# Nanobody edits against a Myxococcaceae JAB domain-containing protein

The target is a JAB domain-containing protein from Myxococcaceae.

Target sequence: MACPLPSASAPALYVSDGYRVRLAPGVLAKALRLARVRAPLETGGLLLGAVVDGEAHVLAITGPGRRAVRGRVGFAADRVRDNRLLGRVSPCLRYLGDWHTHPGGPARLSRTDEASVRETLNAERPEVLHLLLSGPSAMQGHVVASVFTAVCGEAAIRRMEVVL

Starting nanobody, numbered sequentially rather than by an antibody scheme: QLQLVETGGGLVKPGGSLRLSCVVSGFTSSLTLMAWVRQAPGKELEWVSSILPEVDFIYYEDSVKGRFTISTDNAKNTLYLQMSSLKPEDTAVYYCARQADIFDDYLYWGQGTQVTVSS

Structure prediction before any mutation:
Amino acid sequence: MACPLPSASAPALYVSDGYRVRLAPGVLAKALRLARVRAPLETGGLLLGAVVDGEAHVLAITGPGRRAVRGRVGFAADRVRDNRLLGRVSPCLRYLGDWHTHPGGPARLSRTDEASVRETLNAERPEVLHLLLSGPSAMQGHVVASVFTAVCGEAAIRRMEVVL
Amino acid sequence: QLQLVETGGGLVKPGGSLRLSCVVSGFTSSLTLMAWVRQAPGKELEWVSSILPEVDFIYYEDSVKGRFTISTDNAKNTLYLQMSSLKPEDTAVYYCARQADIFDDYLYWGQGTQVTVSS
Repeated sequence: MACPLPSASAPALYVSDGYRVRLAPGVLAKALRLARVRAPLETGGLLLGAVVDGEAHVLAITGPGRRAVRGRVGFAADRVRDNRLLGRVSPCLRYLGDWHTHPGGPARLSRTDEASVRETLNAERPEVLHLLLSGPSAMQGHVVASVFTAVCGEAAIRRMEVVL
Repeated sequence: QLQLVETGGGLVKPGGSLRLSCVVSGFTSSLTLMAWVRQAPGKELEWVSSILPEVDFIYYEDSVKGRFTISTDNAKNTLYLQMSSLKPEDTAVYYCARQADIFDDYLYWGQGTQVTVSS
């Protein structure tokens, strides 16, 4: 079953080599608000959403402060298989990637940023997104939103083009 | 041991209300998606509502917005679905679902609880 999407206004579409990403209304506004509260310090968080009809829809973001938990459950031996009765169903809202800010910095990912993005890729998550907000050190006035995609097996992390 | 146990289903007339509960145990990460999913007889699974408590994110499928409320009680490790203004179309088995954490796409499911809305 496909996840129902909000019937809100048309979101911005980003494209690169057949990958399509839409940011739901309010996502950029929330990211900007979080950026301004933390400026001139960097901030960031998670991108959450769904993949529907071959498009990634970013439906929400989080703020900072959540550490990734590694070494967590591969509970294959401990699973009491209620899931076998129902099959596997992808979450309607799932992790799509990360976002962060460059107050007073460039609209480019650093080498450290790129390494961090690549660390989130694996066999179960072969594609991830990254949203970068860059602008003046107070993050007021002209702020640029850049969306990047990274794919397992591809050396380059690609900047996506805005459509619409 | 990972467990999700749903309760609170039953028979109710159209316009009525029910509160579903899901007691969750054995999980260690708090950054996680929790959800209610339903299956009507002969139909595919339908995503009803999701919550990420740590970031105050809540999602509702359009057909339940304004009628259903998802919430958690961290002290009791319990996920709730308050259903009101129930319609015959809401008749389904309702399942509680949870990831181990937000980075794990595998969902753990409860046994389900039957909700029947009938005159």

Every structure here is a computed model, and every binding outcome is a prediction drawn from it, not a measurement.

## Step 1: I102W

I102W, in the binder's CDR3, leaves a weaker predicted binder than the starting design, which remains the reference. A branched aliphatic side chain gives way to a much larger indole. Neither version settles into a reliable position on the target, so a poor fit for the extra bulk is only a guess.

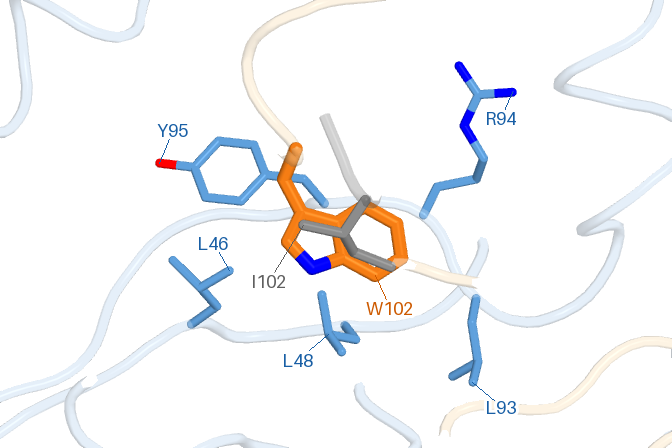
I102W is shown with the old side chain gray, the new one orange, and target residues including Leu48, Arg94 and Tyr95 blue. Only one of the repeated predictions is pictured each time, with dashes for its possible hydrogen bonds; the description keeps to bonds found in a majority of the models.

## Step 2: F57S and Y106H

F57S in CDR2 with Y106H in CDR3 is a predicted loss for binding. The first edit removes an aromatic ring, and the second substitutes a smaller, more polar one. Lost hydrophobic surface may matter, but the placement is uncertain before and after, and neither edit can be blamed alone.

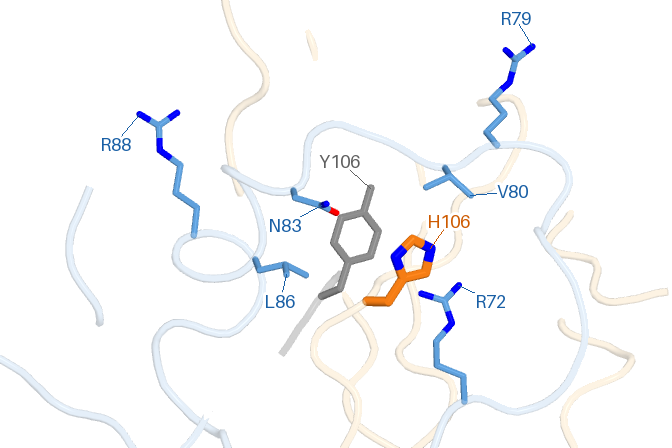
Y106H is shown with target residues including Arg79, Val80 and Leu86.

## Step 3: Y59Q

If the binder takes on Y59Q in CDR2, its predicted engagement with the target is roughly preserved. A flexible amide replaces the aromatic side chain, with no trustworthy contacts in either model to explain the tolerance. The reference keeps Tyr59.

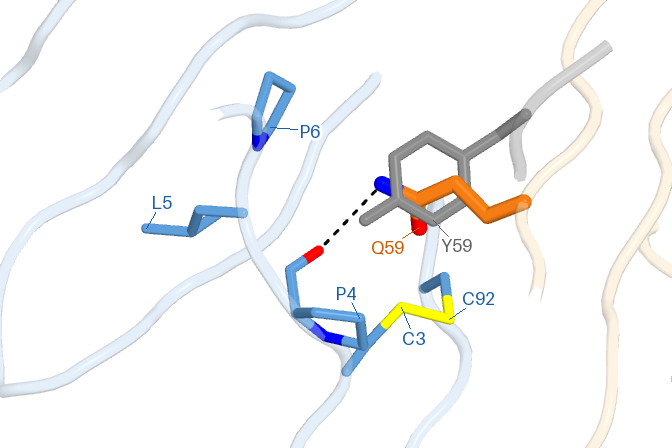
Y59Q appears with target residues Cys3, Pro4, Leu5, Pro6 and Cys92.

## Step 4: D104W

The D104W variant is predicted to bind the target less tightly than the reference. CDR3 loses a small acidic side chain and gains a large neutral one. The charge may be useful here, although neither model is certain enough to identify a partner for it.

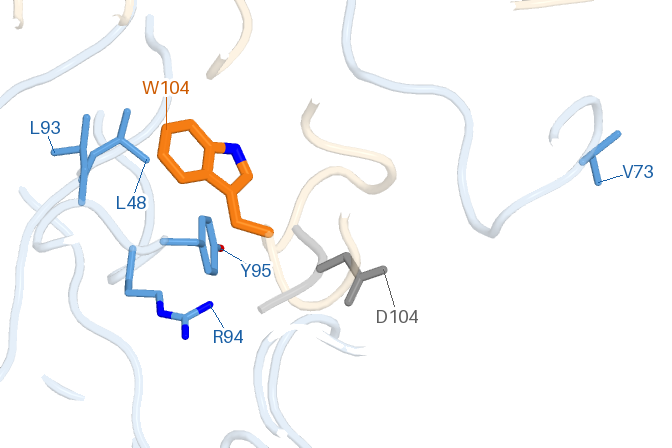
D104W is shown with target residues including Val73, Arg94 and Tyr95.

## Step 5: D101Q

Given D101Q, predicted binding drops. This CDR3 edit lengthens the side chain and removes its charge while keeping it polar. Polarity alone thus seems insufficient, but the binder's position is unresolved with either residue.

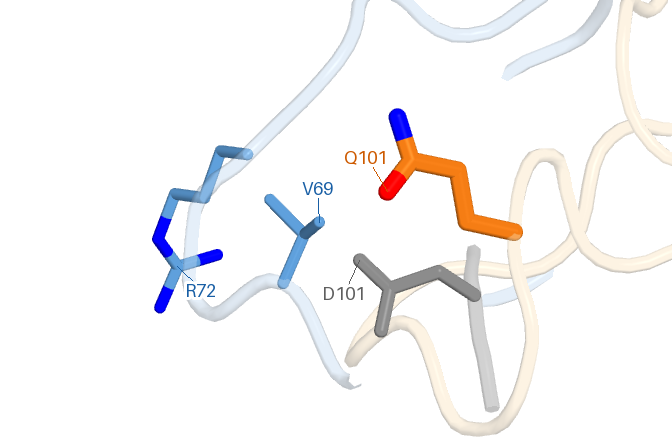
D101Q appears with target residues Val69 and Arg72.

## Step 6: L31W and D101E

Together, L31W and D101E leave the nanobody a weaker binder in the model. CDR1 gains a bulky aromatic group, while the CDR3 acid grows by a methylene. With no dependable contacts to compare, this step cannot separate their effects.

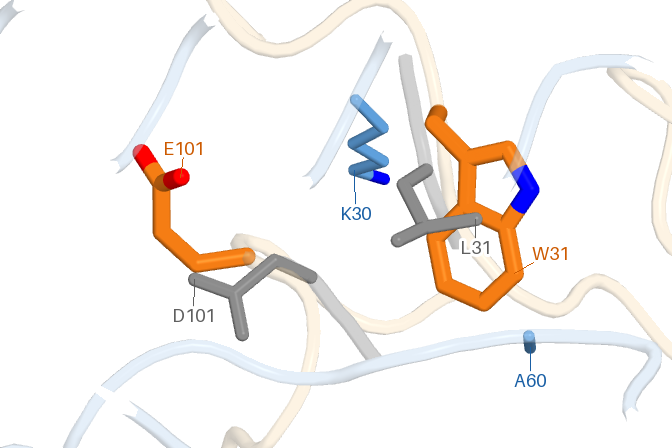
L31W and D101E are shown with target residues Lys30 and Ala60, the old binder laid onto the new pose.

## Step 7: L33I and Y108D

L33I with Y108D is a computed loss for binding. The CDR1 edit moves a side-chain branch closer to the backbone, and the CDR3 edit swaps an aromatic residue for an acid. The latter is the larger chemical change, but both complexes are too uncertain to assign a cause.

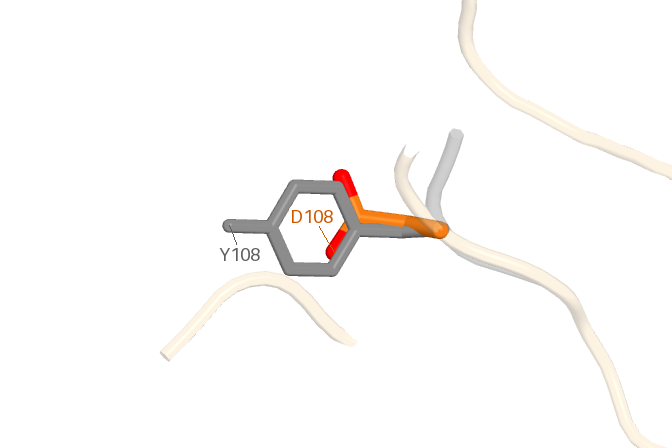
Y108D is shown with the old binder laid onto the new pose and no target residue near enough to draw.

## Step 8: D101E

If the binder takes on D101E alone, its engagement is expected to be impaired, so the starting design is still the reference. This edit is unfavorable even without L31W. Placement remains unreliable, but since glutamate keeps the charge and still loses, the shorter reach of binder Asp101 probably matters.

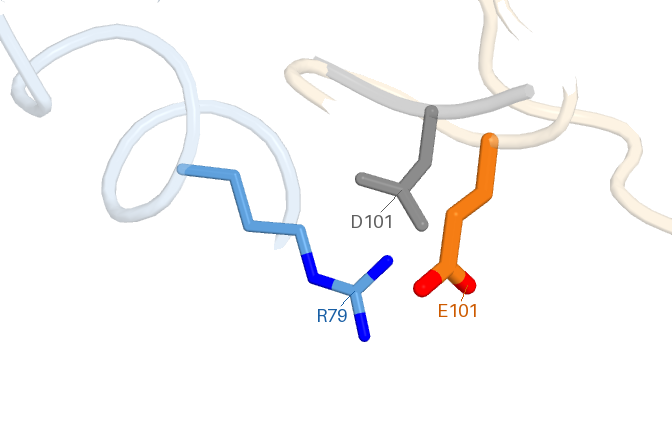
D101E is shown with target Arg79, the old binder laid onto the new pose.

## Step 9: S50Y

The S50Y variant is predicted to form a tighter complex than the reference, and it becomes the new reference. With serine at this CDR2 position, the binder has no well-defined placement; with tyrosine, it has one. Binder Tyr50 hydrogen-bonds to the backbone of target Pro4 and rests against target Cys92 and Leu93.

Tyrosine plausibly suits the site because its ring covers nonpolar surface while its hydroxyl reaches much farther than serine's. It can thereby link the target's N-terminal segment to a separate loop.

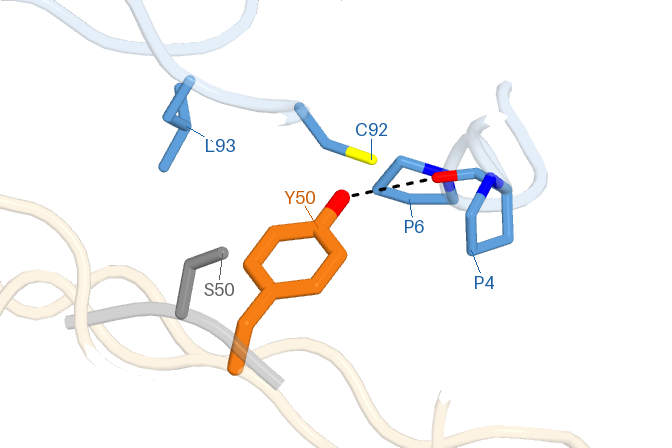
S50Y is shown with target residues Pro4, Pro6, Cys92 and Leu93.

## Step 10: A100K

Given A100K in CDR3, modelled binding stays about level, and the edit is not kept. Binder Ala100 has no persistent target contact, whereas Lys100 forms a salt bridge with target Asp78.

Elsewhere, binder Leu33 and Tyr108 gain packing against target Cys92 and Asp82, respectively, while binder Leu2 leaves target Phe75 and binder Tyr50 leaves target Leu93. Those losses, or the cost of stripping water from the charges, may cancel the new bridge's benefit.

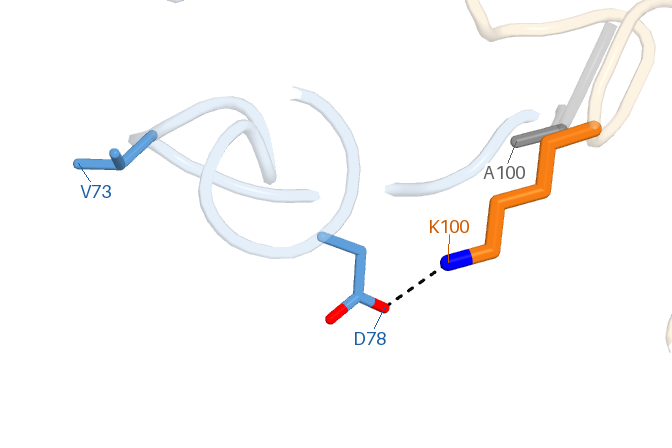
A100K appears with target residues Val73 and Asp78.

## Step 11: L33S and M34S

L33S and M34S, both in CDR1, leave a stronger predicted binder, and both enter the reference. Binder Leu33 lies against target Leu93, whereas Ser33 only grazes that residue and target Pro91. Binder position 34 makes no consistent contact in either form.

Binder Leu107 gains packing against target Ser90, and binder Glu54 loses its salt bridge to target Arg66. These contacts do not readily explain the gain. Smaller side chains may let the binder's loops settle better, but neither edit can take the credit alone.

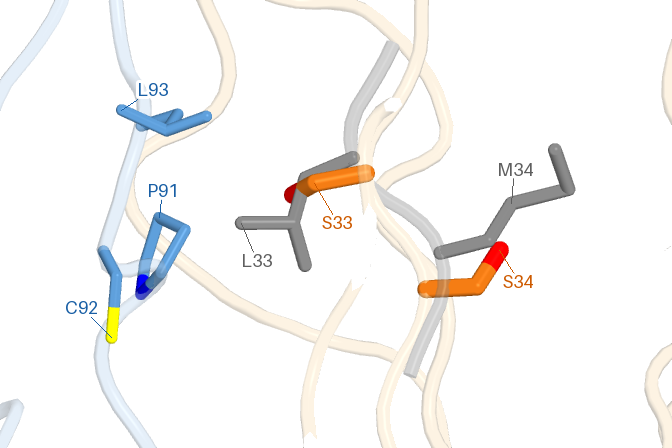
L33S and M34S are shown with target residues Pro91, Cys92 and Leu93.

## Step 12: Y106E

Y106E in CDR3 is a large predicted loss for binding and is set aside. In the reference, binder Tyr106 sits against target Ala76 and Val80; with glutamate, the whole binder loses its reliable placement. A carboxylate is a poor match for those nonpolar side chains, and repulsion from nearby target Asp78 may add to the penalty.

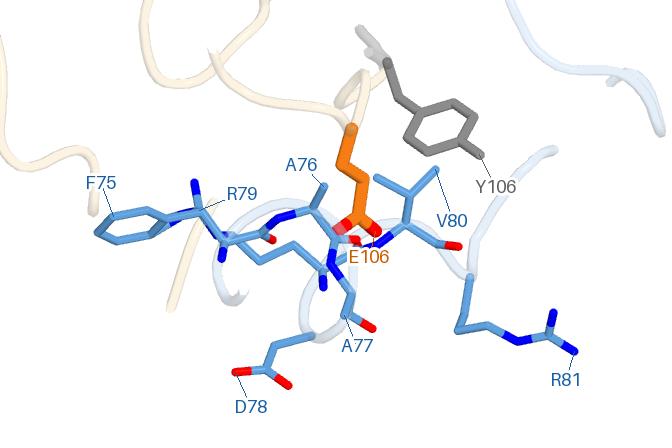
Y106E is shown with target residues Phe75 through Arg81, the variant laid onto the reference pose.

## Step 13: D101F

If the binder takes on D101F, its engagement is expected to be severely impaired, so Asp101 stays. In the reference this CDR3 aspartate forms a salt bridge with target Arg72. Phenylalanine cannot replace that pairing, and the variant has no dependable docking position. Together with the glutamine and glutamate results, this suggests a need for aspartate's particular combination of charge and size.

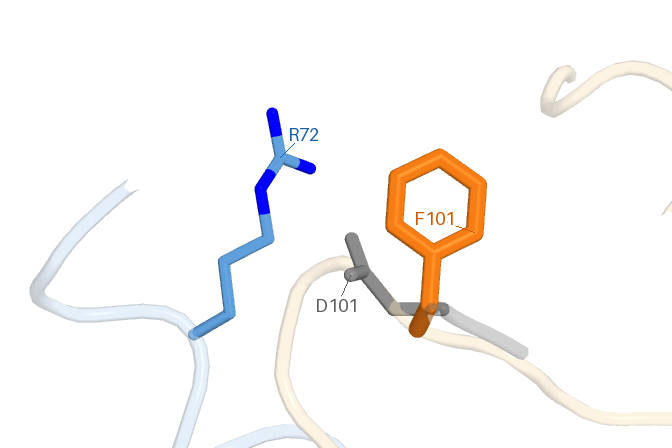
D101F is shown with target Arg72, the variant laid onto the reference pose.

## Step 14: E54Y

The E54Y variant is computed to bind far less tightly than the reference and is not carried forward. Binder Glu54, in CDR2, only brushes target Arg66, while Tyr54 nestles against target Leu48, Ala60, Thr62 and Leu93.

The binder also shifts. Its Leu52 and Tyr95 pick up target Cys92 and Leu86, respectively, and its Val55 moves from target Thr62 to Leu59. Meanwhile, binder Leu45 loses target Met1, and binder Phe57 loses target Leu59. The ring apparently buys local packing at the expense of the overall fit.

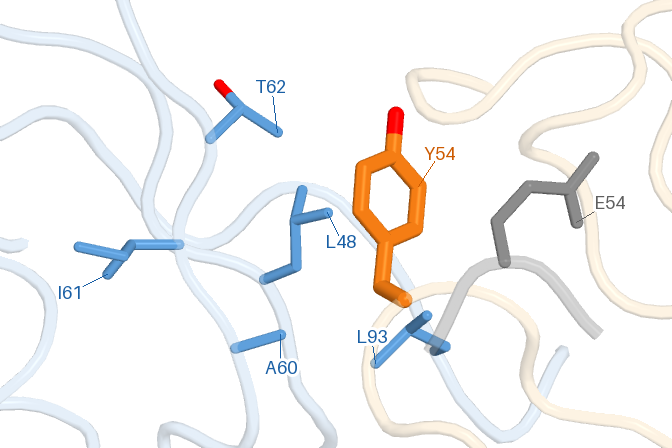
E54Y is shown with target residues including Leu48, Ala60, Thr62 and Leu93, the old binder laid onto the new pose.

## Step 15: T32A

Given T32A in CDR1, predicted binding rises, and the edit joins the reference. Neither threonine nor alanine holds a lasting target contact here. Elsewhere, binder Leu31 now meets target Thr62, binder Tyr59 meets target Leu5, and binder Glu54 regains its salt bridge with target Arg66. The benefit looks indirect, perhaps because a smaller residue lets CDR1 and neighboring CDR2 sit more closely on the target.

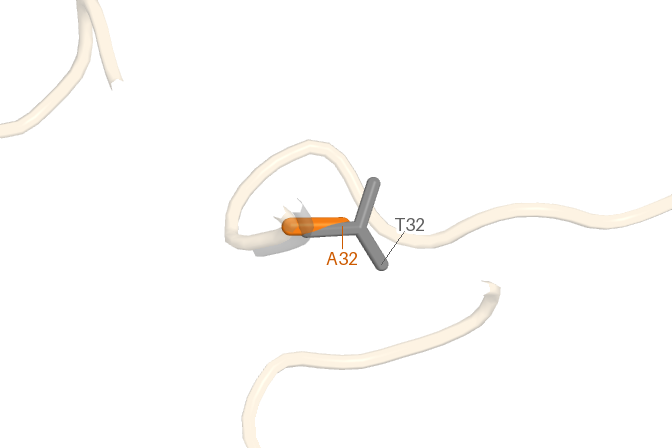
T32A is shown with no target residue near enough to draw.

## Step 16: Y106R

Y106R leaves an about equally good predicted binder, so the reference keeps Tyr106. That CDR3 tyrosine now only skims target Pro91, and arginine makes similarly faint contact with target Phe75, Ala77 and Pro91.

Binder Tyr108 and Trp109 gain packing against target Val80 and Leu85, respectively. In exchange, binder Glu54 loses its bridge to target Arg66, and binder Gln99 loses its hydrogen bond to the target's Leu93 backbone. Tolerance of arginine suggests that Y106E suffers more from its negative charge than from the missing ring, although the two steps have different references.

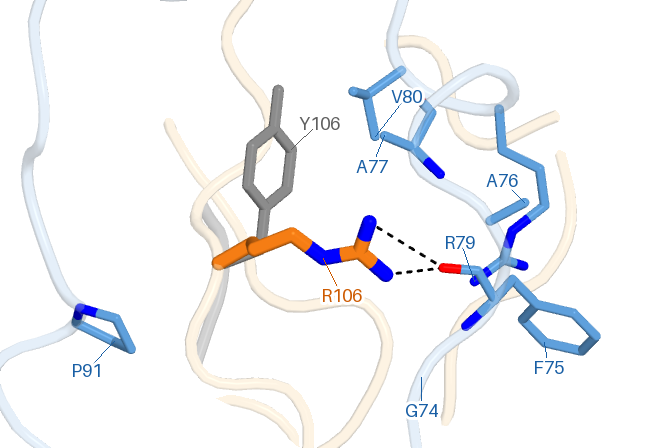
Y106R appears with target residues including Phe75, Ala77 and Pro91.

## The overall best design

The best design comes from step 15 and carries T32A, L33S, M34S and S50Y. It is predicted to bind far better than the start, with a confidently modelled interface.

Final sequence: QLQLVETGGGLVKPGGSLRLSCVVSGFTSSLASSAWVRQAPGKELEWVSYILPEVDFIYYEDSVKGRFTISTDNAKNTLYLQMSSLKPEDTAVYYCARQADIFDDYLYWGQGTQVTVSS

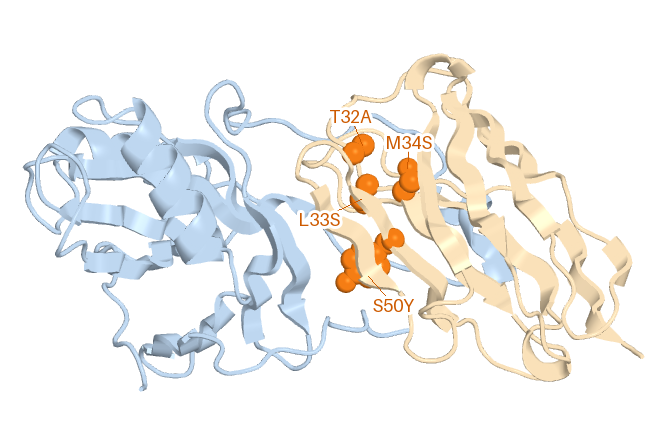
The whole final complex is shown with the target pale blue, the binder pale orange, and the side chains that differ from the start as orange spheres.

## What this target wants from a binder

The predictions favor broad hydrophobic coverage of the target's N-terminal segment and its Val89 to Leu93 loop. Binder Tyr50 has the clearest support, combining ring packing with a hydrogen bond to the target backbone. Binder Trp47, Leu52, Phe57, Tyr59 and Leu107 extend that coverage, while framework Val37, Leu45, Tyr95 and Trp109 cover target Met1 or Leu86. Most of these roles rest on modelled contacts alone.

In CDR3, the model places hydrophobic Ile102 and Phe103 against the target's strand residues Leu48 and Leu46, respectively. Binder Gln99 and the Ile102 backbone add hydrogen bonds to the target backbone. Acids suit the target's arginines, with binder Glu54 pairing with Arg66 and binder Asp104 with Arg79. Binder Asp101 outperforms every replacement tried, although its bridge to target Arg72 is not among the final contacts.

In CDR1, the predictions favor small residues at positions 32 to 34, with the serines supported only as a pair. They disfavor tryptophan at binder positions 102 and 104, on uncertain structures, and weigh most heavily against phenylalanine at 101, glutamate at 106 and tyrosine at 54.